# A nanobody against a Sphingomonadaceae ABM domain-containing protein

Target, an ABM domain-containing protein from Sphingomonadaceae: MAIGAFVTLTPKVGAAAELLERTVDVIADVRTEPGNLMSVTLRDPDQPEKIFLFEIYRDQAAIAAHKVAAHSVEKGPAVHALFGEPLHTAWFETVDWPEDPRS

Starting nanobody, numbered sequentially rather than by an antibody scheme: QVQLQESGGGLVQSGGSLRLSCAASRNLNSFYTMGWYRQAPGNQRELVASITFLGDTNYVDSVKGRFTISRDIAENTVYLQMNSLNPEDTAVYYCKGDLVSGFGSEDYWGKGTQVTVSS

A model of the two together, with the target as the first chain:
């Protein structure tokens, strides 16, 4: 059973472009984690200042490893500094997840 | 904003029970893990119990069998049922929640509620 997360980021006024750049940079590192099965950065055209993430992790051990990953520790604070409000996450269990999602 | 507010502390005799509550200003589903920590005078804050969004729990050995962490999603509240209390359980109890994302985690803490167990 994999673990899904839908994340919403709200930047400080004037920080949307920088937050997006830093997010894309960090998410590229996150995809190198063995336990990260997918991370995608998304935009909503009707909320152009917000940034959204859709992520799938293999299991709870993968989440624990992610929390202490070097890129999380090193780059996370600069990203958090750009938030206009605390991030919002909704957590999910997968019901169906292909063993090989490379299609 | 993220706010956590504890309640239910107080003075209780040894062998008694208390139920602590932690009301969150957000849907509990936003937190990956919620937990209770305690700090006695002269000591560092220590984990007492935690619960993940999947309902998986963890307890420090000294409270196993006596304390139960639970949550009520509809009320946005996490509980700590404390039974068979002894004076060593005397501490300020803090609620903690984490917000986790592709950037690591941010921890949020309540202000604490005092639990005093008299002999």
């Amino acid at each position: 059973m994999a673990i899904g997360a839908f994340v919403t980021l709200t930047p400080k006024v004037g920080a949307a472009a920088e937050l997006l750049e830093r997010t894309v940079d960090v998410i590229a590192d996150v995809r190198t984690e063995p336990g990260n099965l997918m991370s995608v950065t998304l935009r909503d055209p009707d909320q152009p200042e917000k940034i959204f993430l859709f992520e799938i992790y293999r299991d709870q051990a993968a989440i624990a490893a992610h929390k202490v990953a070097a890129h999380s520790v090193e780059k996370g604070p600069a990203v958090h500094a750009l938030f206009g409000e605390p991030l919002h996450t909704a957590w999910f269990e997968t019901v169906d997840w292909p063993e090989d999602p490379r299609s | 904003q993220v706010q956590l507010q504890e309640s239910g502390g107080g003075l209780v005799q040894s062998g008694g029970s208390l139920r602590l509550s932690c009301a969150a200003s957000r849907n509990l589903n936003s937190f990956y893990t919620m937990g209770w920590y305690r700090q006695a005078p002269g000591n560092q804050r220590e984990l007492v119990a935690s619960i993940t969004f999947l309902g998986d729990t963890n307890y420090v050995d000294s409270v196993k069998g006596r304390f139960t962490i639970s949550r009520d999603i509809a009320e946005n509240t996490v509980y700590l049922q404390m039974n068979s209390l002894n004076p060593e359980d005397t501490a300020v109890y803090y609620c903690k929640g984490d917000l986790v994302s592709g950037f690591g985690s941010e921890d949020y803490w309540g202000k604490g509620t005092q639990v005093t167990v008299s002999s």

Every structure and binding outcome described here was computed, not measured.

## CDR3 and the hydrophobic pocket

Applied to the starting nanobody, p.Phe103Trp and p.Tyr108Phe yielded a looser predicted binder. Phe103 of CDR3 had occupied a largely hydrophobic pocket lined by target Leu9, Thr23, Val26, Leu53, Val79, His80 and Phe83. Tryptophan also reached target Gly76 and Leu87 and hydrogen-bonded to His80, but binder Ser101 lost its packing and Gly102 its backbone bond to target Glu55, as though the larger ring had displaced the loop. Phe108 also lost the tyrosine's contact with target Pro86, so either mutation could have been responsible.

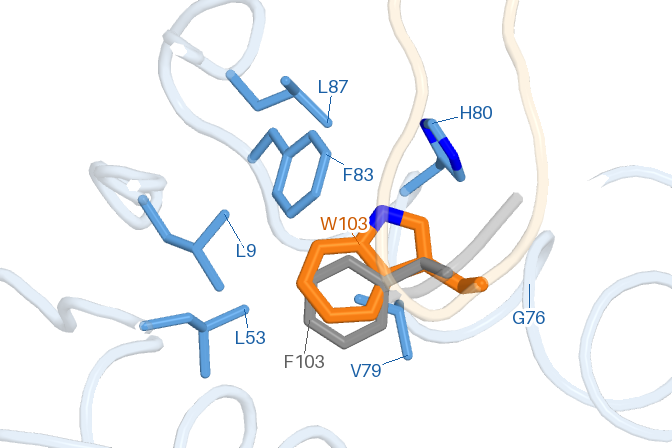
The p.Phe103Trp site, with the old side chain gray, the new one orange and target residues including Leu9, His80 and Phe83 blue. Dashes in these pictures mark polar contacts in a single prediction; the text follows the consensus of the predictions, so the two can differ.

For p.Ser101Lys with p.Phe103Leu, the computed verdict was strongly unfavorable. Binder Ser101 had rested against target Val7 and Leu87, its backbone bonded to His66. The new complex could not be modelled reliably, so the idea that a long, charged lysine did not fit there remained conjecture.

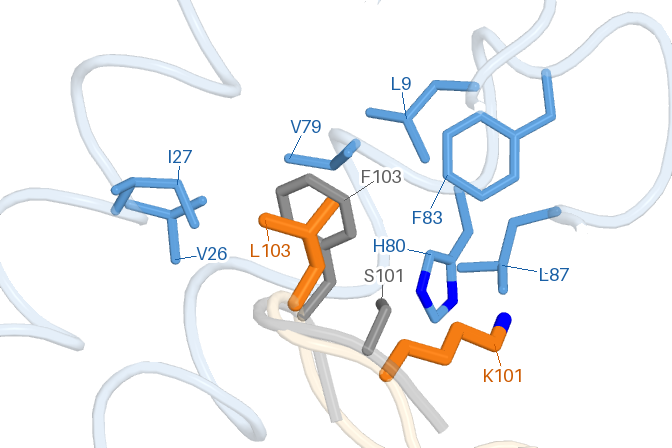
Mutations p.Ser101Lys and p.Phe103Leu, with target Leu9, Val26, His80 and Leu87.

## Around target Gln60 and the CDR3 tip

The variant with p.Tyr32Phe and p.Glu106Leu was predicted to bind about as well as the running best and was not kept. Without its hydroxyl, binder residue 32 lost a hydrogen bond to target Gln60 but lay against Gln60, Ile63 and Trp91. Binder Leu106 likewise touched target His80 without the glutamate's hydrogen bond. Neither bond appeared essential.

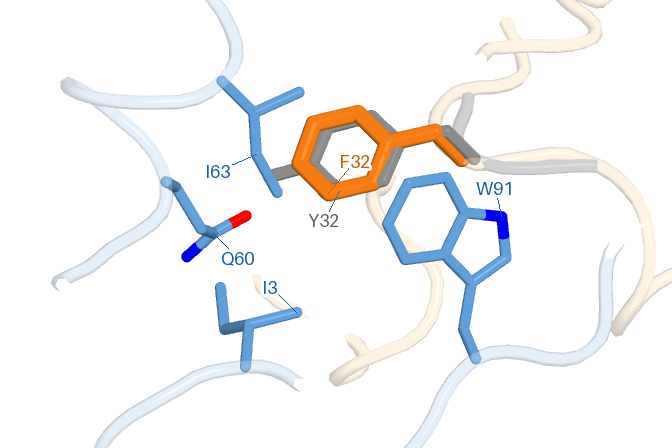
Mutation p.Tyr32Phe beside target Ile3, Gln60, Ile63 and Trp91.

Together, p.Gly102Trp and p.Phe103Leu amounted to a predicted setback. Binder Trp102 took over much of the pocket, including target Leu9, Thr23 and Leu53, while Leu103 moved toward target Ser72 and Gly76. Filling the pocket from the neighboring position seemed a poor substitute for the original loop arrangement.

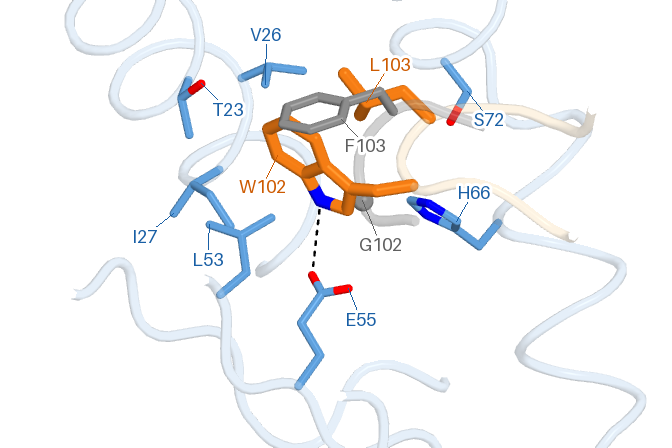
Mutations p.Gly102Trp and p.Phe103Leu among target Thr23, Val26, Leu53, Glu55 and Ser72.

Combining p.Ser101Met and p.Ser105Tyr gave a binder expected to grip less firmly than the running best. Methionine exchanged the serine's contact with target Val7 for one with His80, and tyrosine settled against target Lys67. Farther away, binder Tyr32 lost its hydrogen bond to target Gln60, so the added bulk may have shifted the nanobody's seating.

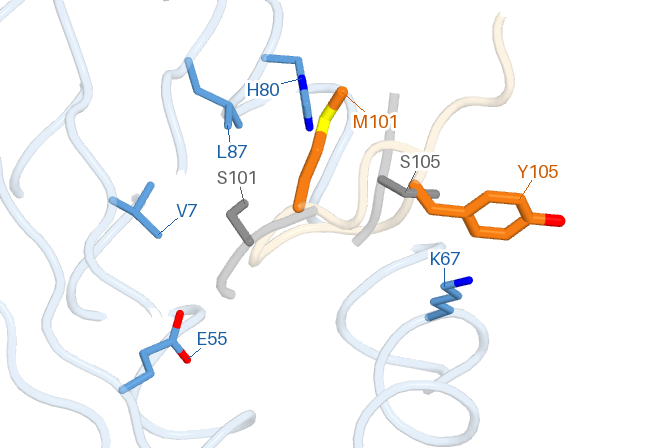
Mutations p.Ser101Met and p.Ser105Tyr near target Val7, Lys67, His80 and Leu87.

## CDR1 and CDR2 along the target's strand and helix

Introducing p.Tyr32Asn and p.Thr52Asn yielded a tighter predicted binder, which became the running best. Binder Asn32 kept the hydrogen bond to target Gln60 and the contact with Trp91, while Asn52 leaned on Gln60, which threonine had only grazed. Binder Leu54 and Asp56 let go of that glutamine, and the Ser30 backbone gained a bond to target Trp91. The shorter residue at 32 may have let CDR1 settle better, though neither mutation was tested alone.

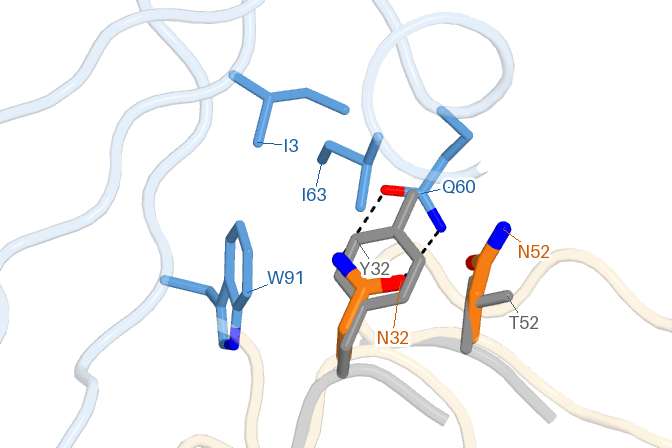
Mutations p.Tyr32Asn and p.Thr52Asn with target Ile3, Gln60, Ile63 and Trp91.

For p.Ser30Glu with p.Leu54Pro, the predicted verdict was favorable, and both were carried forward. Binder Glu30 retained the backbone bond to target Trp91, lay against His88, and hydrogen-bonded to His88 and the Thr89 backbone. Its reach and carboxylate plausibly suited the donors along this strand. Pro54 only brushed target Glu93, where leucine had packed, but may have stiffened CDR2, and binder Phe53 picked up that contact.

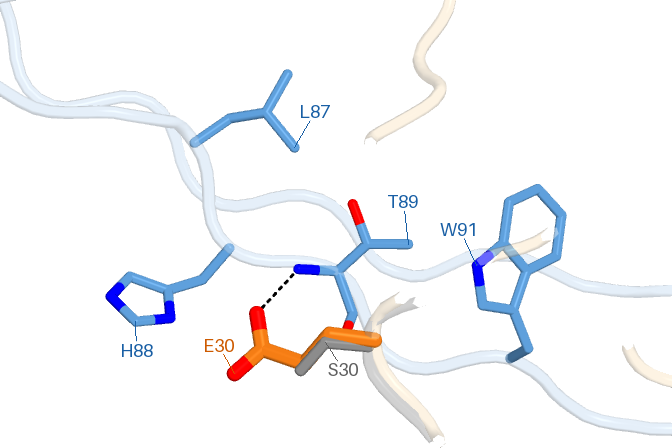
Mutation p.Ser30Glu alongside target Leu87, His88, Thr89 and Trp91.

The variant with p.Glu30Ala and p.Ser101Asn was predicted to bind far worse. Alanine kept only the backbone bond to target Trp91, and binder Arg26 lost its hold on target His88 and the Pro86 backbone. Binder Asn101 touched target Leu87 instead of Val7. A weakened CDR1 network and crowding in CDR3 could both have contributed.

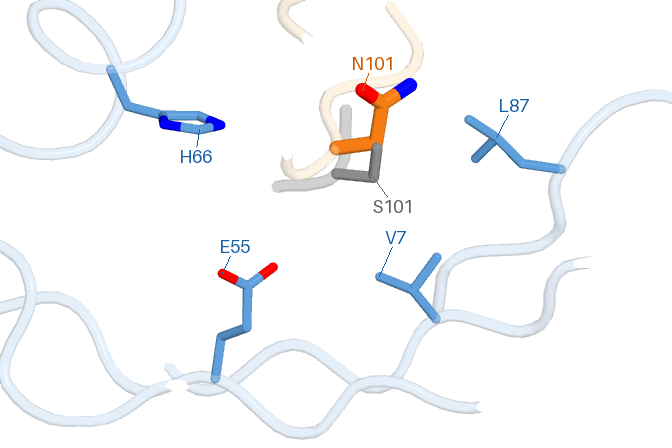
Mutation p.Ser101Asn among target Val7, Glu55, His66 and Leu87.

## The CDR3 flanks and target Lys67

The pair p.Asp98Glu and p.Leu99Val came out as a large computed setback. Both mutations were conservative: binder Glu98 kept the salt bridge to target Lys67, and Val99 still touched target Leu87. Yet binder Glu30 lost its backbone bond to target Trp91, and Asn32 and Asn52 lost their contacts with target Gln60. Side-chain length at the base of CDR3 may have set how the other loops landed.

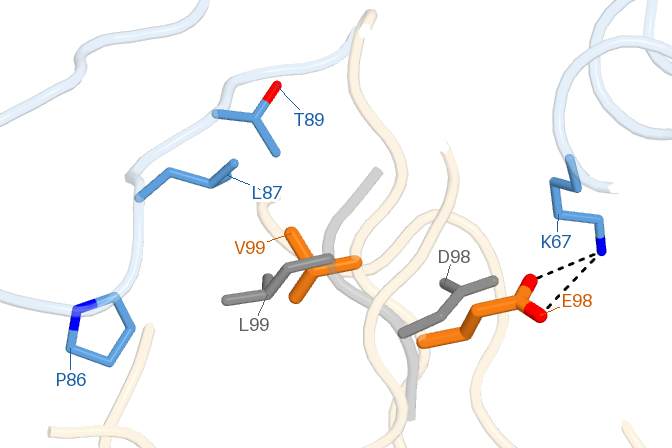
Mutations p.Asp98Glu and p.Leu99Val near target Lys67, Pro86, Leu87 and Thr89.

With p.Glu30Ser and p.Val100Asp, the modelled grip was far less firm than that of the running best. Binder Val100 had packed against target Lys67 and Trp91 and made a backbone bond to Thr89; aspartate hardly engaged any of them. Despite the nearby lysine, a carboxylate was probably costly on this packing surface. Binder Ser30 also gave up the glutamate's bond to target Thr89.

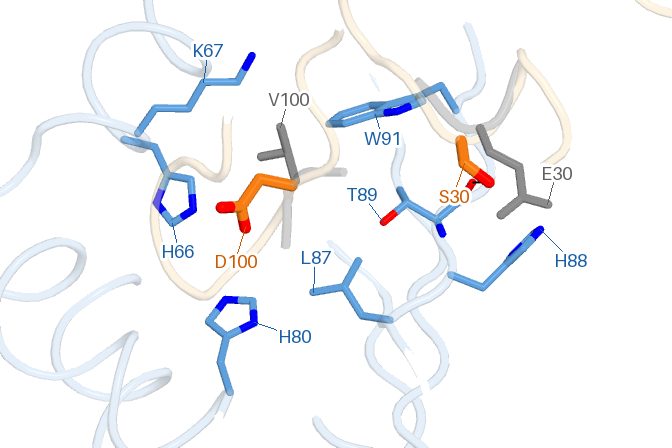
Mutations p.Glu30Ser and p.Val100Asp with target Lys67, His88, Thr89 and Trp91.

Applying p.Ser101Gly and p.Ser105Phe yielded a binder predicted to match the running best, which stayed in place. Glycine lost the contact with target Val7 but preserved the backbone bond to His66, and phenylalanine lay on target Lys67 as serine had. The side chain at binder position 101 thus looked dispensable, at least in this pairing.

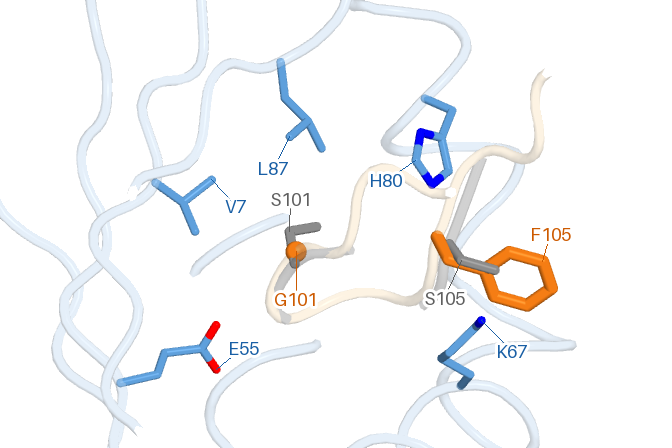
Mutations p.Ser101Gly and p.Ser105Phe beside target Val7, Glu55 and Lys67.

## The pocket and the polar contacts around it

For p.Asn52Ser with p.Phe103Val, the computed verdict was favorable, and this design became the running best. Binder Val103 still touched target Leu9, Thr23, Val26 and Val79, gave up Leu53 and Phe83, and gained a backbone bond to His80. Binder Ser52 stayed against target Gln60, to which the Phe53 backbone now bonded. Binder Val100 and Gly104 lost backbone bonds, so any benefit probably lay in how the loops sat rather than in filling the pocket.

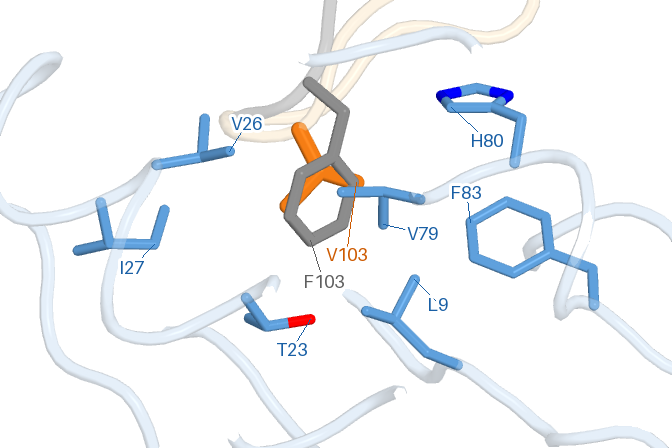
Mutation p.Phe103Val among target Leu9, Thr23, Val26, Val79 and His80.

The variant with p.Ser101Thr and p.Val103Ile was predicted to bind worse. Both residues kept their predecessors' contacts, with threonine adding target Leu87 and isoleucine adding packing against target Ile27, His80 and Phe83. The contacts did not explain the decline.

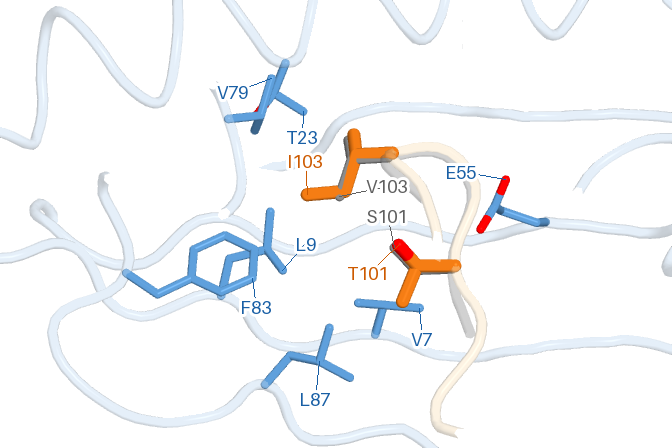
Mutations p.Ser101Thr and p.Val103Ile with target Val7, Leu9, Phe83 and Leu87.

Taken together, p.Asn32Gly and p.Asp98Ser were a predicted setback. Glycine surrendered the hydrogen bond to target Gln60 and the packing on Trp91, while serine could not replace the salt bridge to target Lys67. Either loss could have accounted for the result.

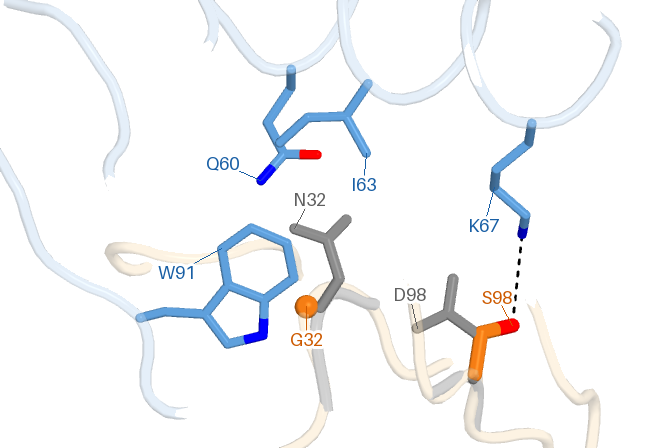
Mutations p.Asn32Gly and p.Asp98Ser near target Gln60, Ile63, Lys67 and Trp91.

Pairing p.Thr33Ser with p.Gly104Glu gave a binder expected to hold the target less firmly. Binder residue 33 made little contact in either form. Glu104 reached target Gly76, His80 and Phe83 and hydrogen-bonded to His80, but binder Val103 lost its own backbone bond to that histidine. Replacing glycine may have distorted the turn while placing a charge beside hydrophobic surface.

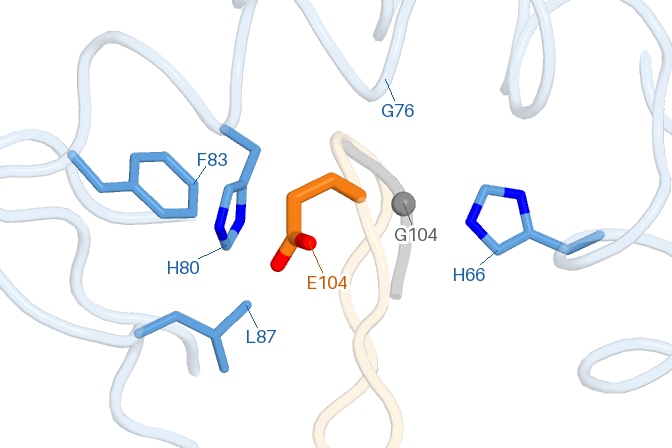
Mutation p.Gly104Glu beside target Gly76, His80 and Phe83.

## The strand around target His88

Introducing p.Arg26Tyr and p.Ser52Ile yielded a binder computed to be equivalent to the running best, and neither was retained. Tyrosine reproduced the arginine's hydrogen bonds to target His88 and the backbone of Pro86 and Leu87, suggesting that a positive charge was unnecessary. Binder Ile52 still touched target Gln60, although Asn32 lost its bond to that residue.

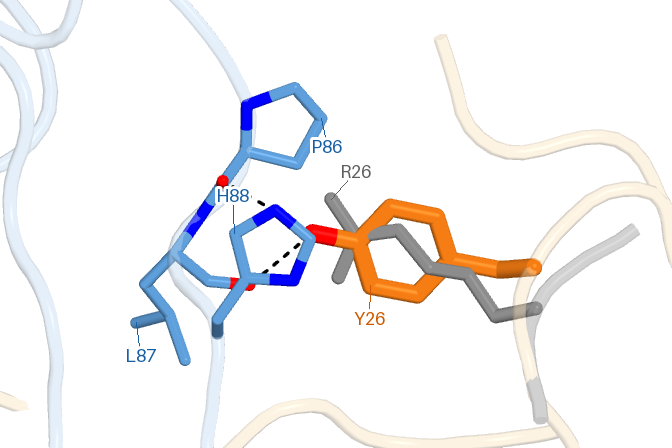
Mutation p.Arg26Tyr against target Pro86, Leu87 and His88.

For p.Glu30Asn with p.Ser101His, the predicted verdict was strongly unfavorable. Asparagine preserved the glutamate's hydrogen bonds, but binder Arg26 lost target His88, as it had whenever Glu30 was replaced. Binder His101 extended to target His80, Phe83 and Leu87, while Val103 came away from target Leu9. The imidazole may have pushed the CDR3 tip partly out of its pocket.

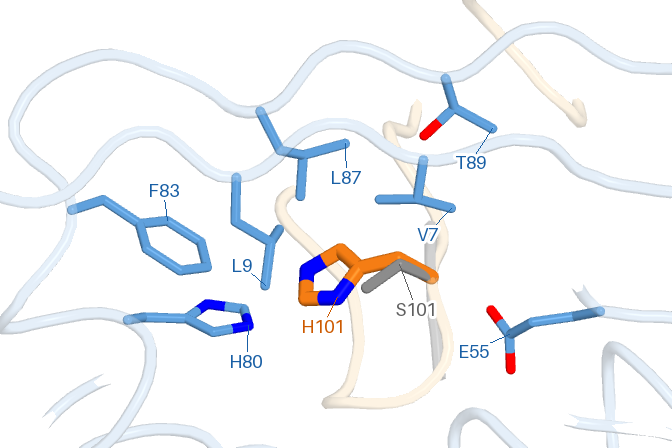
Mutation p.Ser101His among target Val7, Leu9, His80, Phe83 and Leu87.

## The tips of CDR3 and CDR2

The combination of p.Gly102Val and p.Val103Thr was a computed setback. Binder Val102 lost the glycine's backbone bond to target Glu55 and lodged against Val26, Ile27 and Leu53. The more polar Thr103 shifted toward target Gly76, Val79 and His80. As with tryptophan earlier, a side chain at binder position 102 appeared to displace its neighbor.

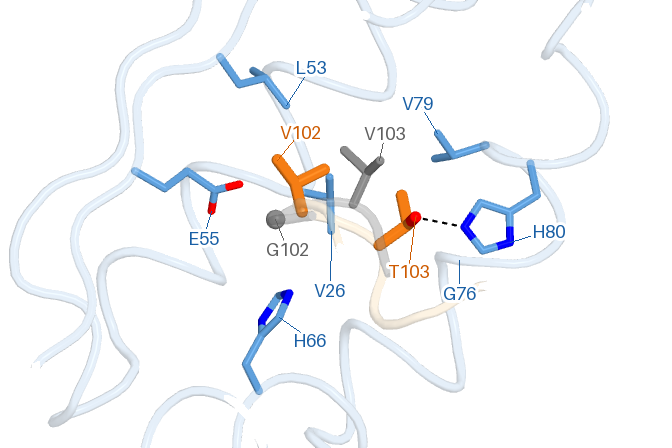
Mutations p.Gly102Val and p.Val103Thr with target Val26, Leu53, Glu55 and His80.

With p.Asn32Ile and p.Phe53Tyr, the predicted grip was less firm than that of the running best. Tyrosine kept the phenylalanine's contacts and added hydrogen bonds to the backbone of target Trp91, Phe92 and Glu93. Isoleucine touched target Gln60, Ile63 and Trp91 but lacked the asparagine's hydrogen bond, and binder Val100 lost target Trp91. Since other designs had shed the Gln60 bond without penalty, disturbed packing around Trp91 was perhaps the likelier cause.

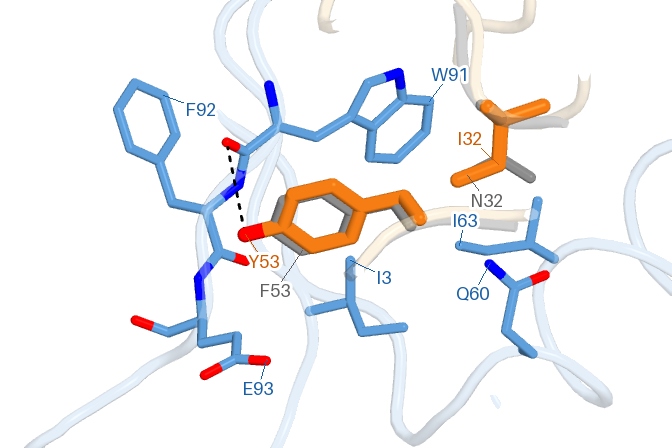
Mutations p.Asn32Ile and p.Phe53Tyr beside target Gln60, Trp91, Phe92 and Glu93.

## The whole interface

The best design overall carried p.Ser30Glu, p.Tyr32Asn, p.Thr52Ser, p.Leu54Pro and p.Phe103Val. Its interface was modelled with confidence, and it was predicted to bind far better than the starting nanobody.

Final sequence: QVQLQESGGGLVQSGGSLRLSCAASRNLNEFNTMGWYRQAPGNQRELVASISFPGDTNYVDSVKGRFTISRDIAENTVYLQMNSLNPEDTAVYYCKGDLVSGVGSEDYWGKGTQVTVSS

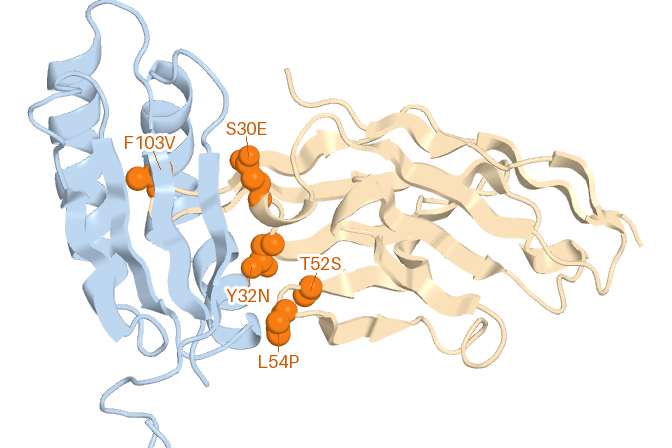
The final complex, with the target pale blue, the binder pale orange and side chains that differ from the start as orange spheres.

Because mutations came in pairs, the preferences of individual positions remained inferences. In the target's hydrophobic pocket, the predictions favored a compact CDR3 tip: serine or glycine at binder position 101, glycine at 102 and 104, and a small hydrophobic valine at 103. Leading into that tip, they favored binder Asp98 paired with target Lys67, Leu99 against target Leu87, and a nonpolar Val100 against target Lys67 and Trp91.

Along the target's strand, they favored binder Glu30 bonded to target His88 and Thr89, supported by a long hydrogen-bond donor, arginine or tyrosine, at binder position 26. Around target Gln60 and Trp91, they favored a small polar Asn32 and an aromatic Phe53 on the binder, followed by Pro54. Binder positions 52, 105 and 106 appeared more tolerant.

The predictions argued against anything larger than serine at 101, side chains at 102 or 104, a negative charge at 100, altered lengths at 98 and 99, and giving up Glu30. Extra contacts often accompanied weaker predicted binding, so this target seemed to reward side chains that let all three loops sit together over those that simply filled more space.